How can a binder grip a surface that is both charged and greasy? At this site on a bacterial nucleotidyltransferase, acidic and basic side chains lay close to aromatic and aliphatic ones. Charged groups give up water reluctantly unless offered a partner, whereas hydrophobic groups favor being covered, so a nanobody had to accommodate both. Every structure and binding outcome described here came from computation, and nothing was measured.

Target sequence: MAARIPVDRARIAEFCRRHHIRRLALFGSVLRDDFRPDSDVDVLVEFEPGRTPGLAFFSMQDELSELLGRRVDLNTPGDLSRYFRDEVLREAENQYVAA

Starting nanobody: QVQLQESGGGLVMTGGSLRLSCAVSGRTGSIKIFAWFRQAPGKEREFVSGMMKSLGTTYSADSVKDRFTISRDKTKNTVYLQMNSLKPEDTAVYYCAAARRYRGDLALEPEGYDYWGQGTQVTVSS

A model of the two together, with the target as the first chain:
Amino acid sequence: MAARIPVDRARIAEFCRRHHIRRLALFGSVLRDDFRPDSDVDVLVEFEPGRTPGLAFFSMQDELSELLGRRVDLNTPGDLSRYFRDEVLREAENQYVAA
Amino acid sequence: QVQLQESGGGLVMTGGSLRLSCAVSGRTGSIKIFAWFRQAPGKEREFVSGMMKSLGTTYSADSVKDRFTISRDKTKNTVYLQMNSLKPEDTAVYYCAAARRYRGDLALEPEGYDYWGQGTQVTVSS
């Protein structure tokens, strides 16, 4: 079973288009049996080239947390150690990919 | 809040083995990475070995990667460091650490970690 929380794909797509996100995916415990009531939802985002936000990244995290109804830990590929990055990118389950 | 408590340190002969334990308690749902660091007298705290909680992927400093192994028992909520082929230069206080966020290459630095145990002394004699 992929995601352990309900995900409204239409609202996610609208969020991604507003924030210039080309890919949004879930990873970590939300995809696994050890997802707990106090677990964050780990989210991976890749921005359109040249559209990486500055300080707005933190407000996006808060907005996405409201959208998903859970505390979100928002990450870019650069936030992942090079020791984990490839494995996380393979594990992650896309919720939105730009056409 | 998360609490970490190390145990298993002690005196061991060169070439010997030791297993450190780190009991993890509290609100652990936000933890992403567990790691071991060590601090020898007069030196700065240095990275030893780390583990991504969700995937179990591990990585270790070059100086120990053939000799030390980090692991975790989910049912006991305990992180371990198996130390083999110990050398006098491994003498240090060993610290368990945990991070709530992925921090890129700061995962190799003390600044990347939010929670720390009190440390356990490992002394390797000739």
């Amino acid at each position: 079973m992929a995601a352990r929380i309900p995900v409204d794909r239409a609202r996610i797509a609208e969020f991604c288009r507003r924030h210039h996100i080309r890919r949004l995916a879930l990873f970590g415990s939300v995809l696994r049996d050890d997802f707990r009531p106090d677990s964050d939802v780990d989210v991976l985002v890749e921005f359109e080239p040249g559209r990486t936000p500055g300080l707005a990244f933190f407000s996006m995290q808060d907005e996405l947390s409201e959208l998903l109804g859970r505390r979100v830990d928002l990450n870019t590929p650069g936030d992942l150690s090079r020791y984990f990055r490839d494995e996380v990118l393979r594990e992650a389950e896309n919720q939105y990919v730009a056409a | 809040q998360v609490q970490l408590q190390e145990s298993g340190g002690g005196l061991v002969m060169t070439g010997g083995s030791l297993r450190l334990s780190c009991a993890v308690s509290g609100r652990t749902g936000s933890i992403k990475i567990f790691a071991w660091f060590r601090q020898a007298p007069g030196k700065e705290r240095e990275f030893v070995s780390g583990m991504m909680k969700s995937l179990g992927t591990t990585y270790s400093a070059d100086s120990v990667k053939d000799r030390f192994t980090i692991s975790r028992d989910k049912t006991k909520n305990t992180v371990y460091l198996q130390m083999n082929s110990l050398k006098p230069e491994d003498t240090a206080v060993y610290y368990c650490a945990a991070a709530r966020r992925y921090r890129g290459d700061l995962a190799l630095e003390p600044e990347g970690y939010d929670y720390w145990g009190q440390g356990t002394q490992v002394t390797v004699s000739s």

Residues were numbered sequentially along each chain, without an antibody numbering scheme. In the starting model, binder Lys32 in CDR1 formed salt bridges with the target's Asp40, Asp42 and Asp73. CDR2 lay over the target's Tyr83 to Val88, and CDR3 ran alongside its Asp79. Each trial altered the current lead, initially this design, and was compared with it.

The first trial changed Asp105 to Glu in CDR3, where the aspartate formed a salt bridge with the target's Arg82. The replacement was predicted to be harmless but no improvement, and was not kept. The longer glutamate held no steady contact, while binder Tyr102 gained packing on the target's Phe84. The bridge may have been worth little, or the new packing may have offset its loss.

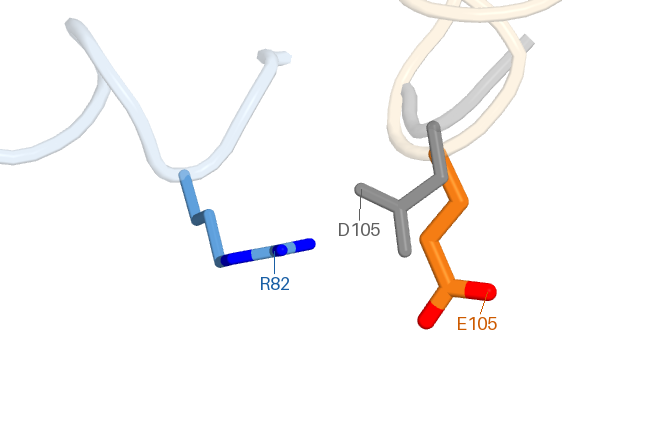
Binder Asp105 to Glu near target Arg82, with the old side chain gray, the new one orange and target residues blue. In every panel, a dashed line is a polar contact in that particular model; the text counts only contacts that most of the models share.

The second trial combined Leu55 to Asp with Tyr59 to Phe, both in CDR2. The leucine packed against the target's Glu87, Val88 and Glu91, and the tyrosine against its Tyr83 and Phe84. The pair was expected to reduce affinity sharply, and the binder could not be placed reliably. A carboxylate beside glutamates was a plausible cause, although the lost tyrosine hydroxyl could also have mattered.

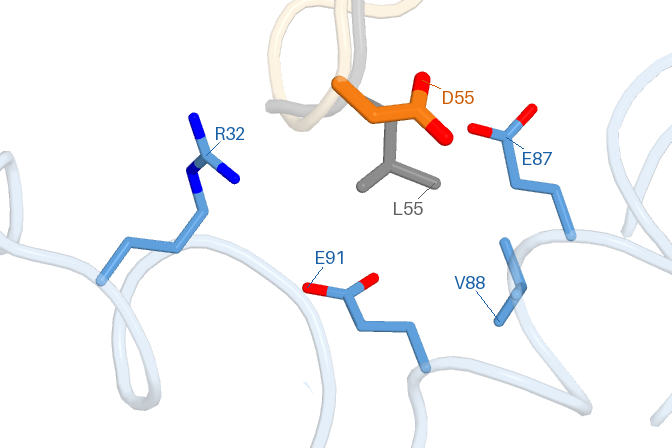
Binder Leu55 to Asp, laid onto the earlier pose, near target Arg32, Glu87, Val88 and Glu91.

Next came Tyr59 to Gln alone, removing the ring that rested on the target's Tyr83 and Phe84. This variant was expected to be a much weaker binder. Its position on the target was uncertain, so new contacts could not be read. Presumably a flexible amide was a poor substitute for a broad aromatic face.

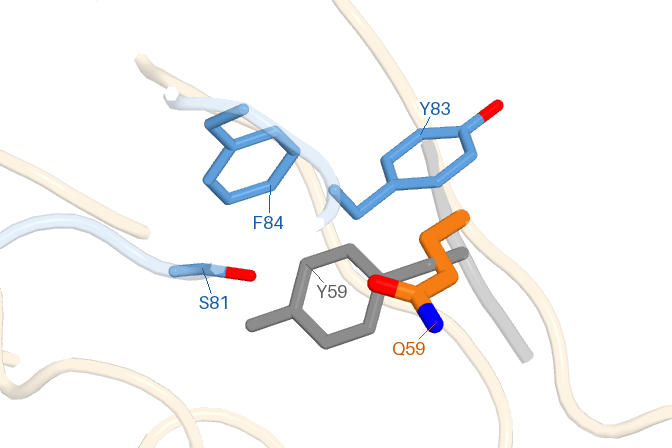
Binder Tyr59 to Gln near target Ser81, Tyr83 and Phe84.

The fourth trial tried Leu55 to Phe, enlarging the side chain that touched the target's Glu87, Val88 and Glu91. It was predicted to destabilize the complex severely, and no dependable arrangement emerged. Phenylalanine is also hydrophobic, so the difficulty probably lay in its size or shape.

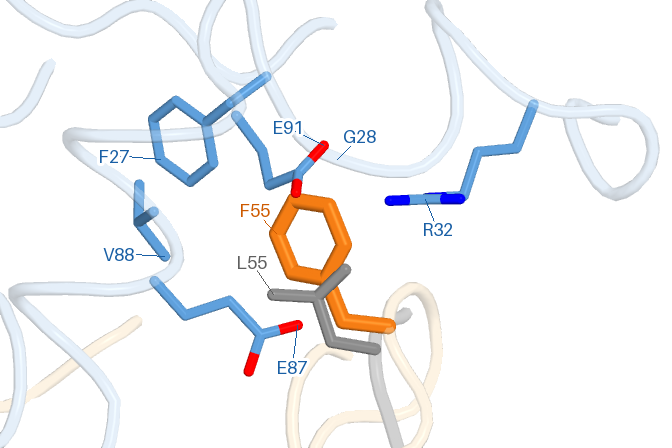
Binder Leu55 to Phe near target Phe27, Gly28, Arg32, Glu87, Val88 and Glu91.

In CDR3, Leu108 to Phe exchanged a residue that packed on the target's Tyr83. The result was a predicted loss. The ring still met Tyr83, but binder Ser54 lost its backbone hydrogen bond to the target's Arg32. The extra bulk may have shifted the binder enough to disturb another loop.

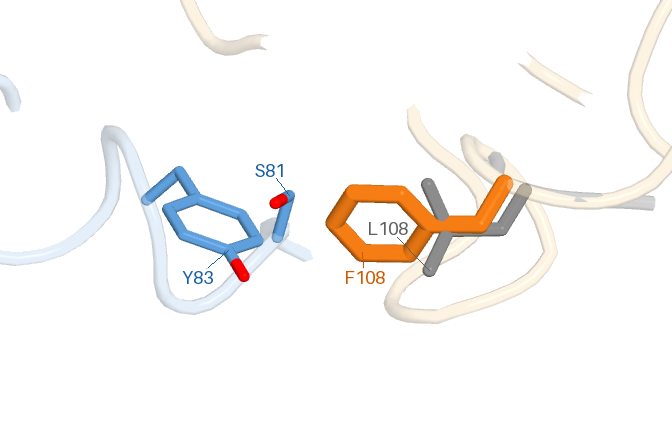
Binder Leu108 to Phe near target Ser81 and Tyr83.

Leu55 to Val then shortened the residue lying against the target's Glu87, Val88 and Glu91. It was predicted to be harmful. Valine reached only Glu87, and several contacts elsewhere disappeared, including the hydrogen bond from binder Thr57 to Glu87 and the salt bridge from framework Lys74 to the target's Asp34. Leucine's reach apparently helped to seat the loop.

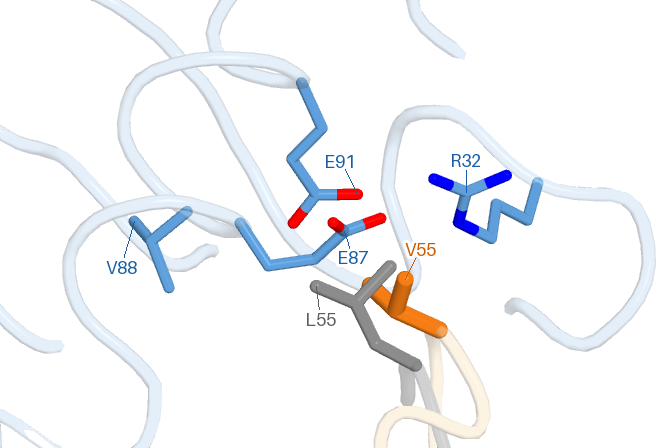
Binder Leu55 to Val near target Arg32, Glu87, Val88 and Glu91.

The seventh trial made Gly29 to Leu in CDR1, where the glycine backbone hydrogen-bonded to the target's Asp38. This was expected to reduce affinity. Leucine packed on the target's Arg36, but the backbone bond vanished, as did packing between binder Lys32 and the target's Asp73. Having no side chain probably let glycine bring the backbone close.

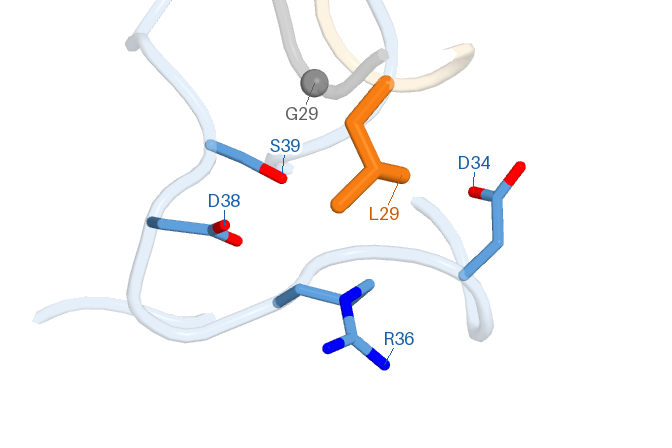
Binder Gly29 to Leu near target Asp34, Arg36, Asp38 and Ser39.

Also in CDR1, Ile33 to Ala trimmed a side chain that packed on the target's Phe84. A large loss was predicted, and the model settled on no trustworthy binding mode. A methyl group likely left Phe84 poorly covered, and may also have given the binder's own loops less support.

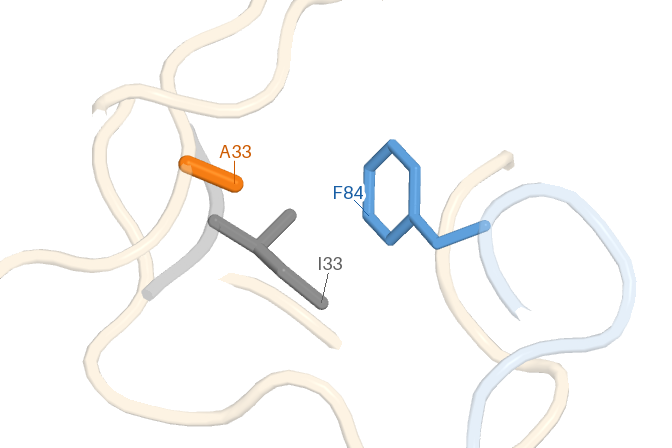
Binder Ile33 to Ala near target Phe84.

The ninth trial paired Met52 to Pro with Tyr59 to Arg in CDR2. Methionine touched the target's Phe84 and Val88, and tyrosine its Tyr83 and Phe84. Together they were predicted to destabilize the complex. Arginine kept both packing partners and hydrogen-bonded to the Tyr83 backbone, but proline missed Val88, binder Thr57 left Phe84, and the framework's salt bridges rearranged. Thinner hydrophobic cover may explain the loss, though neither replacement could be singled out.

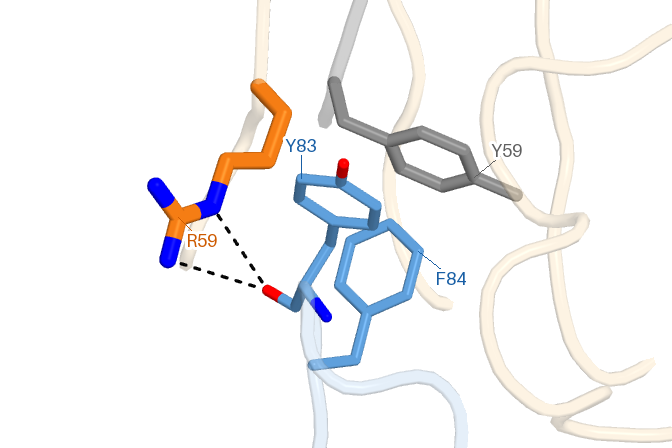
Binder Tyr59 to Arg near target Tyr83 and Phe84.

Ala107 to Asp altered a CDR3 position with no steady target contact. It was expected to enhance affinity, and the variant became the current lead. The aspartate only grazed the target's Ser81 and Phe84, so direct contacts did not explain the gain.

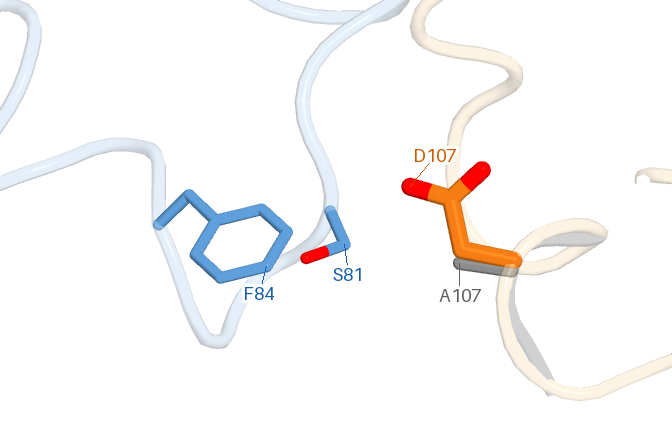
Binder Ala107 to Asp near target Ser81 and Phe84.

The eleventh trial joined Gly29 to His with Tyr102 to Asn. Glycine supplied the backbone bond to the target's Asp38, while the CDR3 tyrosine packed on its Phe27, Leu80 and Phe84. The combination was predicted to be very harmful. Histidine merely packed on Asp38. Asparagine kept Leu80 and hydrogen-bonded to the target's Asn75, but lost both phenylalanines. Either the missing backbone bond or the missing ring could have been costly.

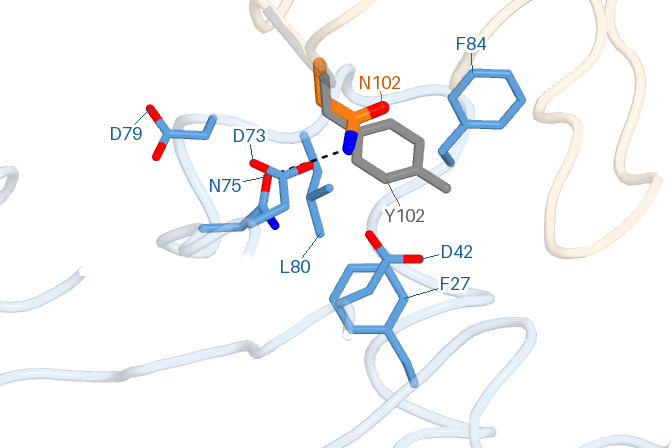
Binder Tyr102 to Asn near target Phe27, Asp42, Asp73, Asn75, Asp79, Leu80 and Phe84.

Arg101 to Lys and Asp107 to Thr were then made together in CDR3. Arginine had a salt bridge to the target's Asp73 and a hydrogen bond to its Gln61, and aspartate brushed its Ser81 and Phe84. The variant was expected to be a stronger binder and took over as the current lead. Lysine kept only the salt bridge, and threonine made no steady contact, but binder Asp105 gained hydrogen bonds to the target's Ser81 and Arg82 backbone. The loop may have settled better, though this trial could not divide the credit.

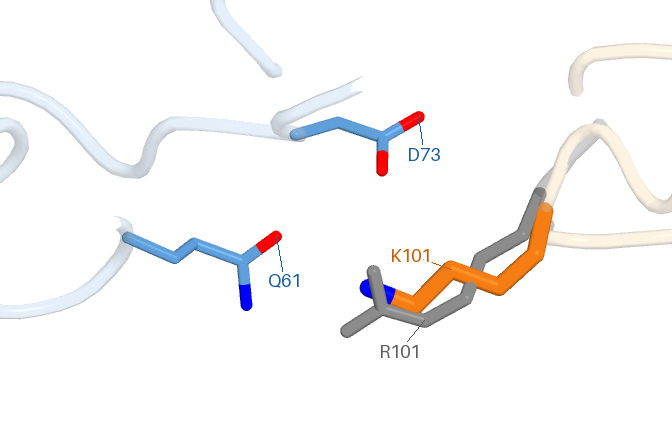
Binder Arg101 to Lys near target Gln61 and Asp73.

The thirteenth trial combined Arg27 to Met in CDR1 with Thr57 to Val in CDR2. Arginine lightly touched the target's Asp38, while threonine packed on its Phe84 and hydrogen-bonded to its Glu87. Predicted affinity was essentially unchanged, and the current lead stayed. Methionine packed on Asp38, and valine on Phe84 and Glu87. Added packing perhaps balanced the lost hydrogen bonding.

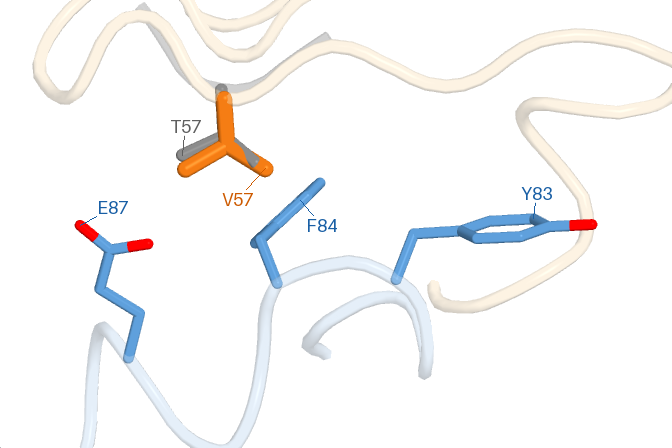
Binder Thr57 to Val near target Tyr83, Phe84 and Glu87.

Lys101 to Arg restored the original residue where lysine bridged to the target's Asp73, leaving binder Thr107 in place. This was a predicted loss. Arginine found no steady contact, and binder Asp105 lost its hydrogen bond to the target's Ser81. Lysine was therefore preferred in this setting, perhaps because its compact charged tip fitted more easily, although arginine had reached Asp73 in earlier designs.

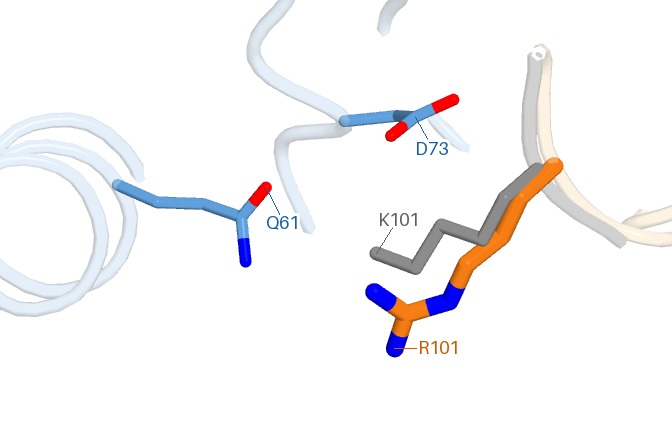
Binder Lys101 to Arg near target Gln61 and Asp73.

Leu55 to Phe was tried again, now in a current lead whose leucine packed only on the target's Glu87. The variant was expected to be a weaker binder. The ring touched the target's Phe27, Gly28, Arg32, Glu87, Val88 and Glu91, but binder Met52 lost the target's Phe27, and binder Lys74 lost its bridge to Asp34. Wider contact did not ensure better fit, probably because the ring displaced its neighbors.

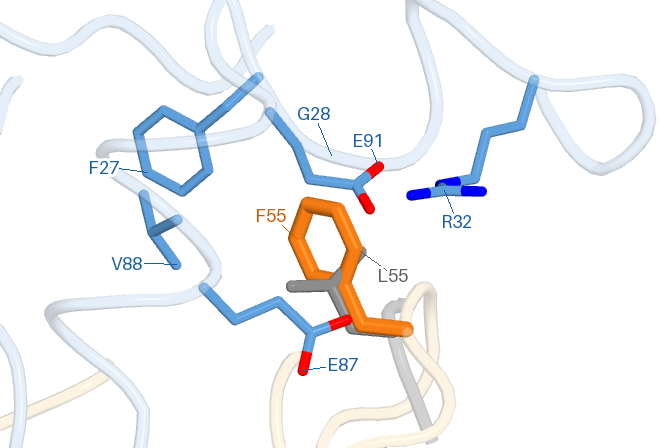
Binder Leu55 to Phe near target Phe27, Gly28, Arg32, Glu87, Val88 and Glu91.

Arg103 to Gly removed a CDR3 side chain from a residue that hydrogen-bonded to the target's Asp79, backbone to backbone. The replacement was predicted to stabilize the complex and was carried into the current lead. Glycine hardly touched Asp79, and binder Asp105 lost its bonds to the target's Ser81 and Arg82. However, binder Tyr102 gained packing and a hydrogen bond with the target's Asp42, and binder Lys32 packed on its Asp40. A more flexible loop plausibly let the tyrosine sit deeper.

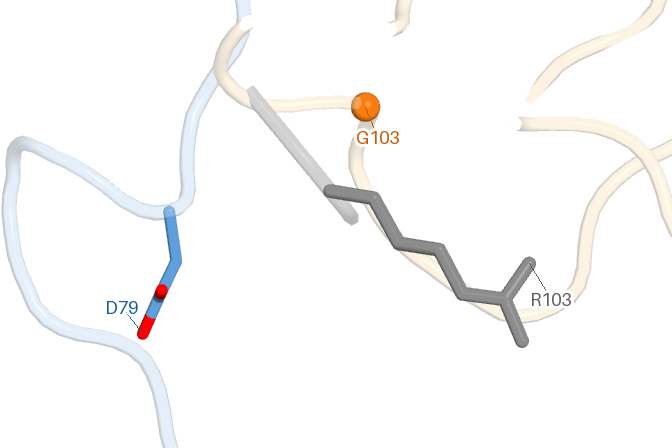
Binder Arg103 to Gly near target Asp79.

The seventeenth trial made Gly29 to Gln and Leu108 to Phe, at positions that respectively hydrogen-bonded to the target's Asp38 and packed on its Tyr83. The pair was expected to reduce affinity greatly. Both contacts were lost, with glutamine only skimming Asp38 and phenylalanine the target's Arg82. Each position had already resisted a larger side chain, so both may have contributed.

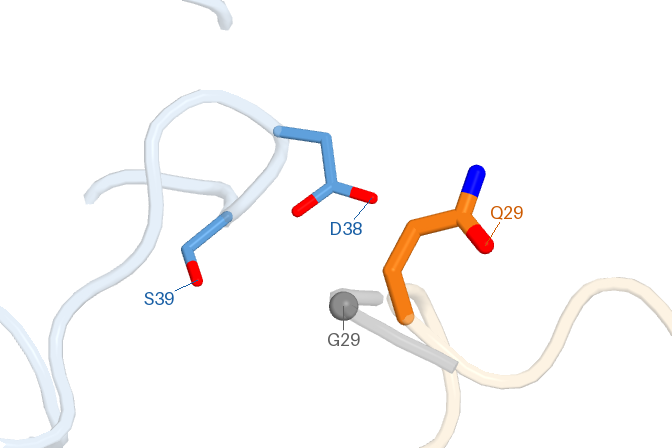
Binder Gly29 to Gln near target Asp38 and Ser39.

Gly104 to Leu added a side chain where the CDR3 backbone hydrogen-bonded to the backbone of the target's Asp79. It was predicted to destabilize the complex badly. The bond disappeared, and leucine made only glancing contact with the target's Gly78 through Ser81 and Arg85. Its bulk probably held the backbones apart.

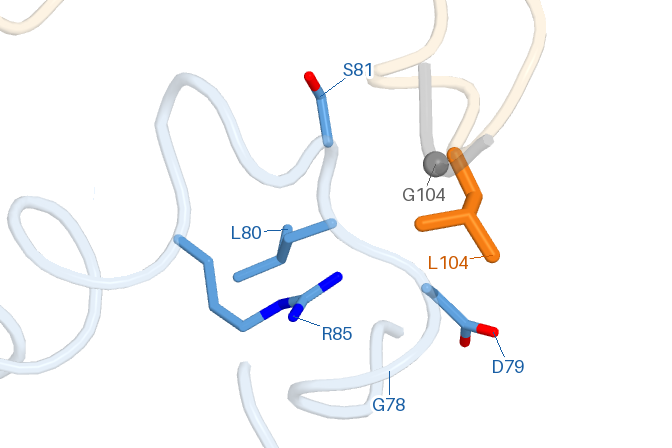
Binder Gly104 to Leu near target Gly78, Asp79, Leu80, Ser81 and Arg85.

The best design overall carried Arg101 to Lys, Arg103 to Gly and Ala107 to Thr, and was expected to be a much stronger binder than the start. In its confidently modelled interface, binder Thr107 packed on and hydrogen-bonded to the target's Ser81, while binder Lys101 no longer showed a steady contact.

Final nanobody: QVQLQESGGGLVMTGGSLRLSCAVSGRTGSIKIFAWFRQAPGKEREFVSGMMKSLGTTYSADSVKDRFTISRDKTKNTVYLQMNSLKPEDTAVYYCAAARKYGGDLTLEPEGYDYWGQGTQVTVSS

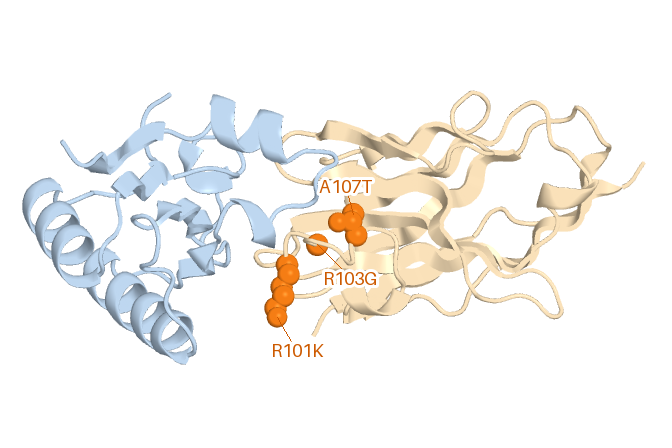
The whole final complex, with the target pale blue, the binder pale orange and side chains differing from the start as orange spheres.

For this target, the predictions favored well-fitted hydrophobic cover around its Phe84. Binder Ile33 and Tyr59 had the clearest support there, joined in the model by Met52, Thr57 and Tyr102, which were never replaced singly. Leucine was preferred at binder position 55, against the target's Glu87 and Val88, and at 108, against its Tyr83. Binder Lys32 paired with the acidic cluster of Asp40, Asp42 and Asp73, although its importance went untested.

The predictions also favored glycine at binder positions 29 and 104, where the backbone bonded to the target's Asp38 and Asp79, along with glycine at 103 and lysine at 101. They argued against adding bulk at 29 or 104, trimming Ile33, giving up the ring at 59, or exchanging either leucine for phenylalanine. Extra contact from one side chain was worth pursuing only when the rest of the interface stayed seated.